Editing a minibinder against a bacterial DUF6970 domain-containing protein

The surface that the binder covered on its target, a bacterial DUF6970 domain-containing protein, consisted mostly of loops, with hydrophobic side chains set among aspartates and exposed backbone groups.

Target sequence: MDKLIKQYQSDPVANPPLSIWLYDYNGQPVYFVPAHCCDIFSVVYDNNGSVLCAPDGGITGTGDGKCPDFYSVRTNEQLIWQDSRTR

Starting binder, 94 residues: GPGSSREYSRGEPEEKLRRFDALAERVLEDPAPLSPEEEADKDRLVDEMADAFVSKGLPGLVAAARRSMTATFESARAPQLPALRAELERLFFN

This is the structural model for those sequences.
């Protein structure tokens, strides 16, 4: 996640600002990056930093269809990082 | 069987998805900004794919598809383009 945070900090600050959250999902720790806009996707990463799925966003707002249960199954919410820059 | 006329509109969405894949690969593998010609190709693909929702019987999605595809190509982040690809495949073939 350090590389992803550095990438986000080199980009223009989003509105609302981006954040990274940690959850348990199906017995695995996962990182979640909510989309700052409904037209792009929220993304769930596995513990190794690889993309697991996009639970929402996109054309219909329903994501990529690979984890439709993410919001109902996830537990143990923790905020890992929040972009502190303001617009 | 051989000689069957089972051809249906799936061939058109599959061709558009191949063009999407080629553009996504270019954007993800090459940090250079798109050339004016590449930008025009992107705009044509976005228009063609969004308009294909009319033929699919989902005309209400045309505007959302334009916005989502445009925003996703502008973000050019690794997770965004594969996610859009999966959604497009689901919408056109399901």
């Amino acid at each position: 996640m350090d590389k992803l945070i550095k990438q986000y900090q080199s980009d223009p600050v989003a509105n609302p600002p981006l954040s990274i959250w940690l959850y348990d999902y199906n017995g695995q720790p996962v990182y979640f990056v909510p989309a700052h806009c409904c037209d792009i996707f929220s993304v769930v990463y596995d513990n190794n930093g690889s993309v697991l799925c996009a639970p929402d966003g996109g054309i219909t707002g329903t994501g990529d269809g690979k984890c439709p249960d993410f919001y109902s199954v996830r537990t143990n919410e923790q905020l890992i990082w929040q972009d502190s820059r303001t617009r | 069987g051989p000689g069957s006329s089972r051809e249906y509109s799936r061939g058109e969405p599959e061709e558009k998805l191949r063009r999407f894949d080629a553009l996504a690969e270019r954007v993800l593998e090459d940090p250079a900004p798109l050339s004016p010609e590449e930008e025009a190709d992107k705009d044509r693909l976005v228009d063609e794919m969004a308009d294909a929702f009319v033929s699919k019987g989902l005309p209400g999605l045309v505007a959302a598809a334009r916005r989502s595809m445009t925003a996703t190509f502008e973000s050019a982040r690794a997770p965004q383009l594969p996610a859009l690809r999966a959604e497009l495949e689901r919408l056109f073939f399901n």

All structures and binding effects described here were computed, and none was measured.

At the start, binder helices 2, 3 and 4 surrounded target I59, and helix 4 also lay across target F41. Each variant was made from the running best, initially the starting design, and its edits were carried forward only if predicted binding improved.

1. Carrying A78E+Q80N, the binder was predicted to bind worse than the running best. In helix 4, Q80 had rested against target I40 and F41 and hydrogen-bonded to the F41 backbone, whereas the shorter asparagine only grazed that patch. Position 78 made no lasting contact either way, so the lost bond may have mattered, although neither edit was tested alone.

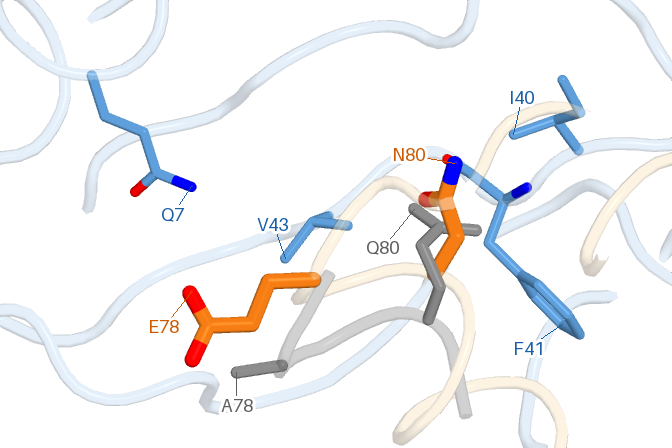
Q80N and A78E near target I40, F41 and V43, with old side chains gray, new ones orange and target residues blue. Each close-up shows one of several predicted models, with close polar atoms joined by dashes; the text goes by what most predictions agree on, which may be fewer bonds.

2. With A65V+P79V, predicted binding stayed about level with the running best. Binder position 65, in helix 3, still touched target I59, while position 79, in helix 4, moved from target V43 to V51. These and other shifts seemed to trade one hydrophobic contact for another.

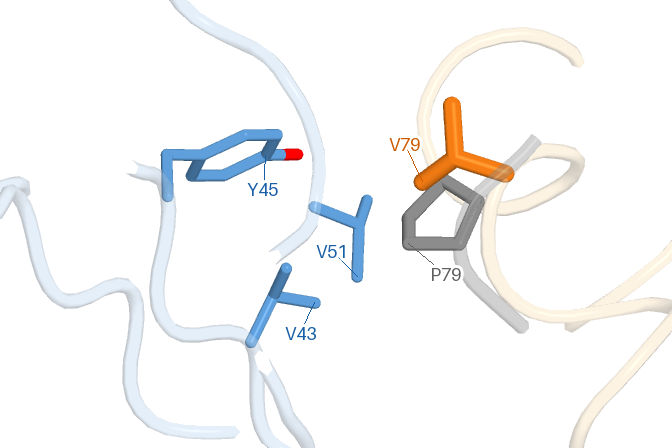
P79V beside target V43, Y45 and V51.

3. R67Y+A71W+T72R, compared with the running best, came out far worse in predicted binding. Tyrosine could not keep the salt bridge from binder R67 to target D39, and two bulky residues replaced small helix 3 side chains that had only skimmed the same loop. No reliable complex was modelled, so lost charge pairing and crowding remained guesses.

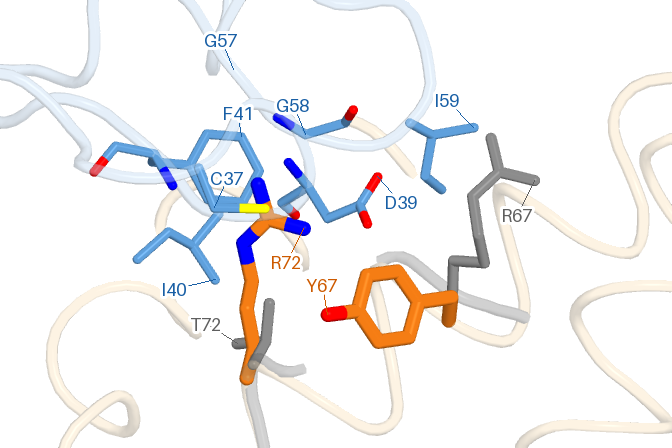
R67Y and T72R overlaid on the running best's pose, near target D39, I40 and F41.

4. For the A64M+S68V variant, modelled binding was essentially unchanged. In helix 3, methionine kept target I59 and reached D39, while valine lacked the hydroxyl for serine's hydrogen bond to the D39 backbone. Binder R77 also lost its salt bridge to target D11, so added packing may have offset polar losses.

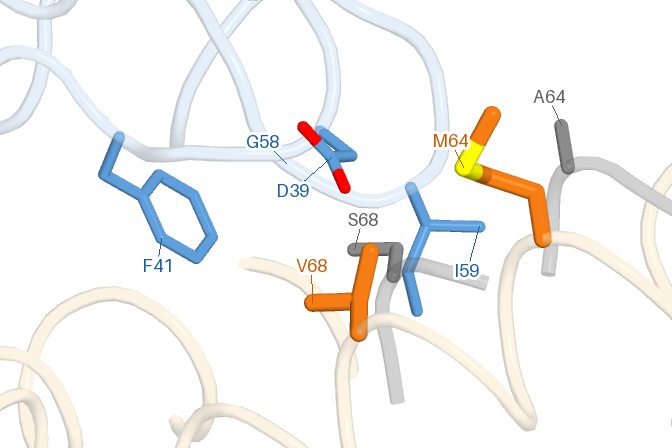
S68V and A64M beside target D39, G58 and I59.

5. Carrying L84K+L91H, the binder had weaker predicted binding than the running best. Both helix 4 leucines had pressed against target I59; lysine retained only target F41, and histidine merely brushed T60. Polar replacements probably made a poorer enclosure for the hydrophobic isoleucine.

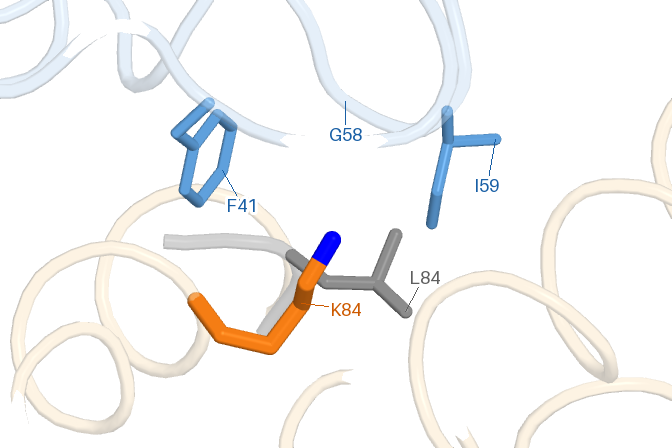
L84K near target F41, G58 and I59.

6. With A65M+E87K+L88V, predicted binding fell sharply. All three original residues had touched target I59, and E87, in helix 4, had hydrogen-bonded to the I59 and T60 backbone and the T60 side chain. Lysine could not accept such bonds, a plausible cause, but the variant gave no dependable structure to inspect.

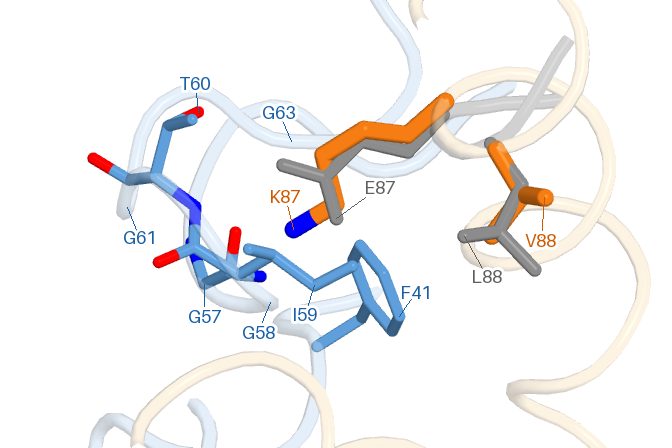
E87K and L88V overlaid on the running best's pose, near target F41, I59 and T60.

7. A65E+A83R+E87D, set against the running best, was predicted to bind far worse. The edits put charges where binder alanines had met hydrophobic target I59 and F41, and shortened the hydrogen-bonding glutamate. With the binder's placement uncertain, any of these could have contributed.

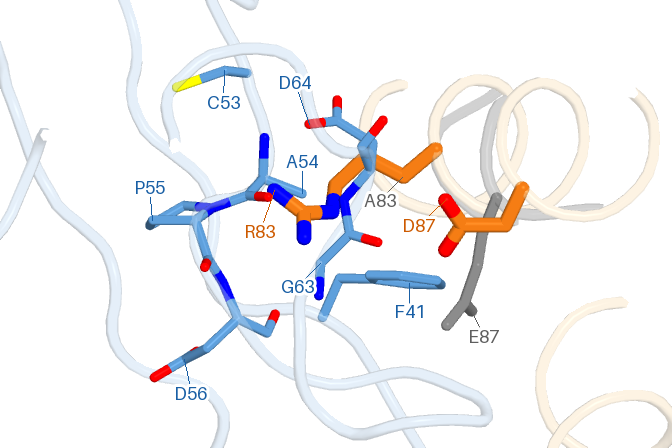
E87D and A83R overlaid on the running best's pose, near target F41, A54 and D64.

8. For the R67D+A83G variant, binding was expected to deteriorate greatly. Aspartate put a like charge where arginine had paired with target D39. Glycine removed the methyl group lying on target F41 and may have loosened helix 4, though no trustworthy complex emerged to confirm either explanation.

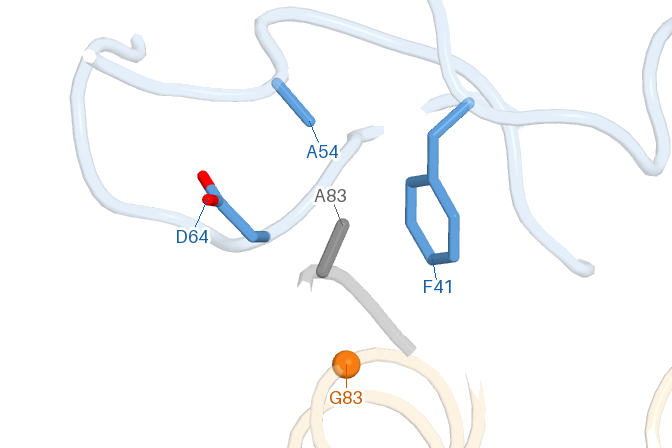
A83G beside target F41, A54 and D64.

9. Carrying S68Q+R77D+E87D, the binder was severely impaired in predicted binding. The original residues had formed polar links to the target's D39 backbone, D11 and the I59 loop, respectively. The new contacts could not be established, but altered reach and a reversed charge could have disrupted those links.

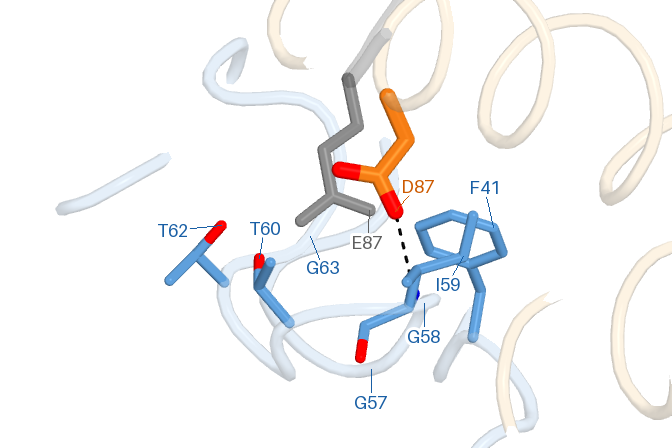
E87D near target G58, I59 and T60.

10. With S68N+P79W, computed binding went down. Asparagine preserved the bond to the target's D39 backbone, and tryptophan extended beyond proline's contact with target V43 to touch F41 and V51 and hydrogen-bond to Y45. These richer contacts did not explain the decline.

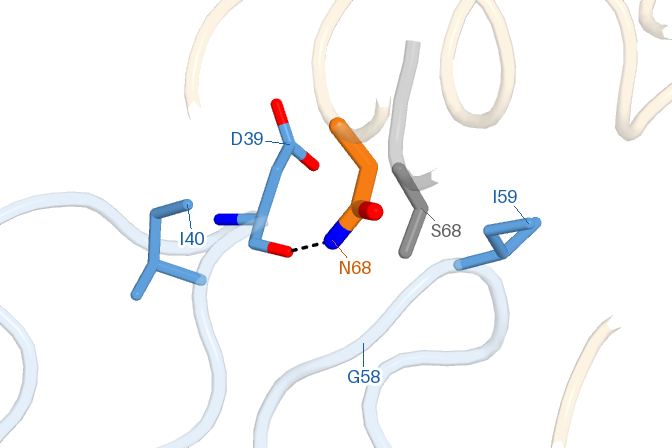
S68N beside target D39, G58 and I59.

11. R77N+E87A, compared with the running best, gave far worse predicted binding. Binder R77 had leaned on target Y8 and paired with D11, while E87 had gripped the I59 loop. Removing both charged groups presumably released these attachments, and the binder could no longer be placed with confidence.

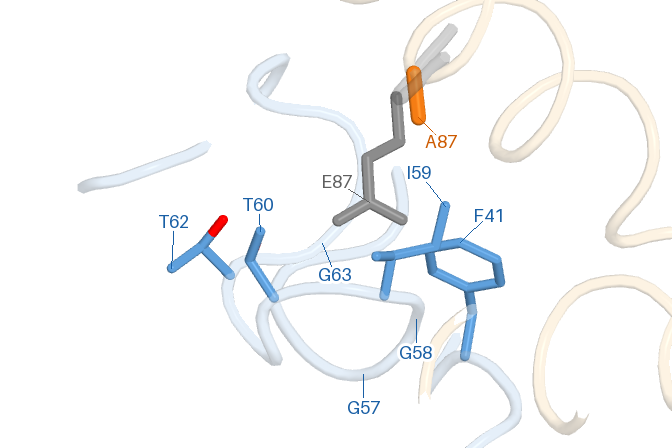
E87A overlaid on the running best's pose, near target F41, I59 and T60.

12. For the S68Y+E87D variant, modelled binding deteriorated steeply. No credible bound arrangement was found. Tyrosine may have been too large for serine's space between target D39 and I59, and aspartate, one methylene shorter than glutamate, may have fallen short of the I59 and T60 backbone.

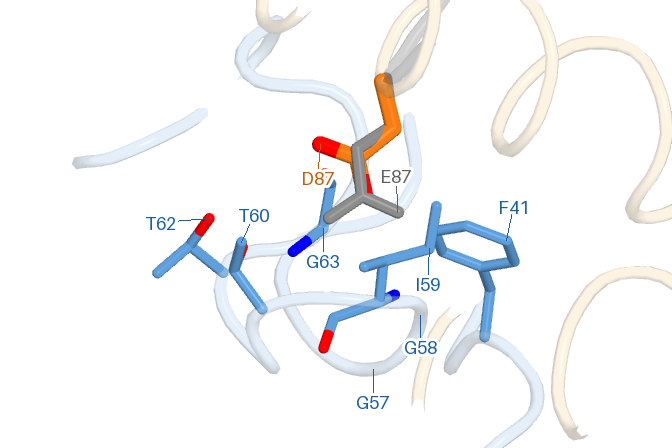
E87D overlaid on the running best's pose, near target G58, I59 and T60.

13. Carrying Q80N+A83L, the binder improved in predicted binding and became the running best. Leucine kept alanine's contact with target F41 and reached A54, while asparagine gave up glutamine's packing but held the F41 backbone bond. Binder S75, A76 and P79 gained contacts with target H36, I40 and Y45, respectively. Since Q80N had fared worse alongside A78E, its partner edit evidently mattered, and leucine plausibly filled space beside F41.

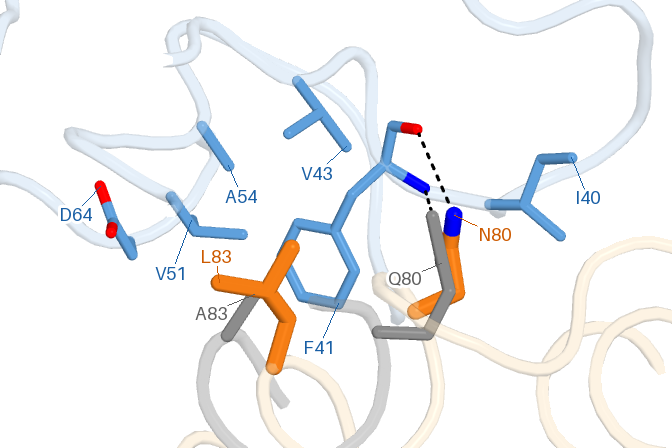
A83L and Q80N near target I40, F41 and A54.

14. With A76V+E87Q, predicted binding dropped below that of the new running best. Binder loop position 76 left target I40 and scarcely reached D11. Glutamine kept most of glutamate's contacts but lost the bond to the target's T60 backbone. A carboxylate may have suited that backbone better than an amide, though either edit could have been responsible.

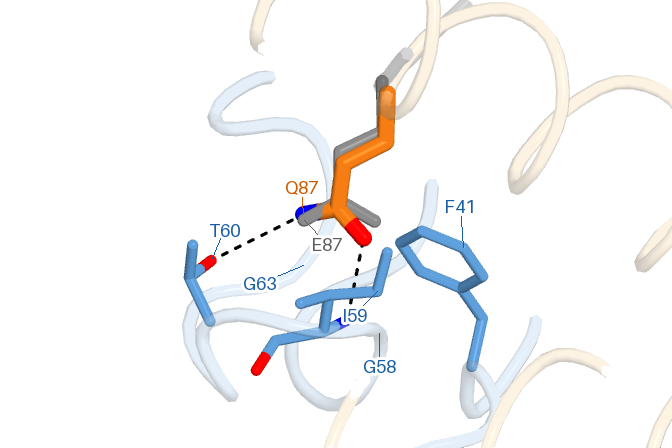
E87Q beside target F41, I59 and T60.

15. A64L+S68N, set against the running best, was predicted to bind worse. Leucine hardly touched target I59, where alanine had sat snugly, while asparagine kept the D39 backbone bond. The recently gained contacts with target H36, I40 and Y45 disappeared, suggesting that the larger side chains shifted the binder.

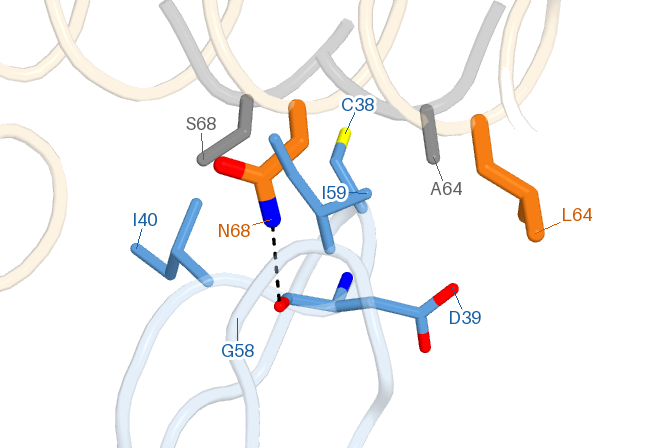
S68N and A64L near target D39, G58 and I59.

16. For the A64M+P79K variant, binding was expected to weaken. Methionine again added contact with target D39, but lysine gave up proline's fit against target V43 and Y45, and binder N80 lost its bond to the F41 backbone. A flexible, charged side chain probably matched this hydrophobic strand surface poorly.

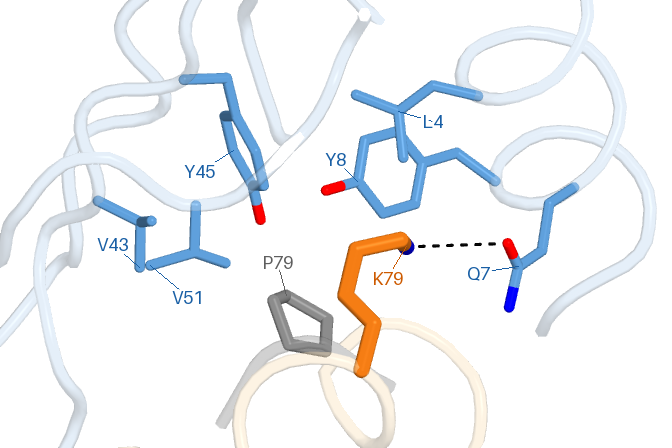
P79K near target Y8, V43 and Y45.

17. Carrying A65M+S68T+S75F, the binder surpassed the running best in predicted binding, and the edits were kept. In the binder's loop, phenylalanine exchanged serine's hydrogen bond to target H36 for packing against P12 and H36, both rings suited to an aromatic partner. Threonine retained a hydroxyl and the bond to the target's D39 backbone while adding contact with G58, and methionine stayed on I59. Fuller packing was a plausible cause, but no single edit could be credited.

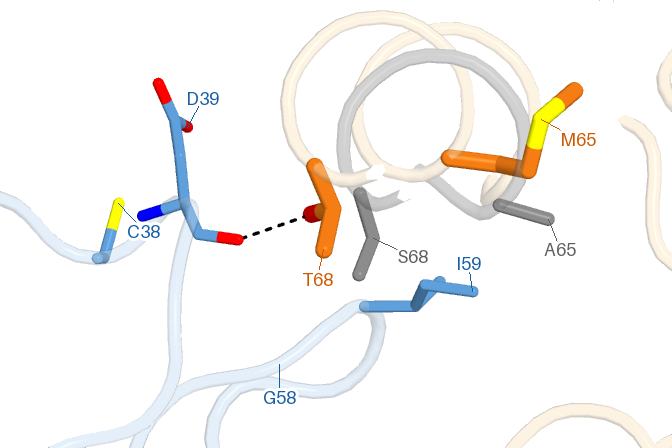
S68T and A65M beside target D39, G58 and I59.

The overall best design carried A65M+S68T+S75F+Q80N+A83L. It was predicted to bind far better than the start, with a confidently modelled interface.

Final sequence: GPGSSREYSRGEPEEKLRRFDALAERVLEDPAPLSPEEEADKDRLVDEMADAFVSKGLPGLVAAMRRTMTATFEFARAPNLPLLRAELERLFFN

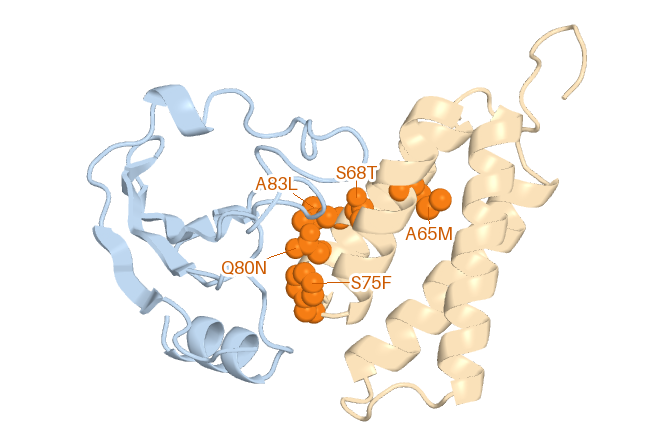
The final complex, with the target pale blue, the binder pale orange and side chains that differ from the start as orange spheres.

The predictions favored a hydrophobic enclosure for target I59, built from binder F53, L61, A64, M65, L84, L88 and L91. Beside it they favored glutamate at 87, bonded to the target's I59 and T60 backbone; every variant replacing it fared worse, though always with other edits present. Target D39 was best served by arginine at 67 and a small residue such as threonine at 68, and target F41 by a backbone-bonding amide at 80 together with leucine at 83. At the edge, the preferred design placed F75 on target P12 and H36, A76 on I40, and the compact P79 on V43, Y45 and V51. The changes to avoid, judging from combined edits, were polar residues in the I59 enclosure, loss of the positive charge at 67, side chains larger than threonine or valine at 68, tryptophan or lysine at 79, and any shortening, neutralization or charge reversal of E87.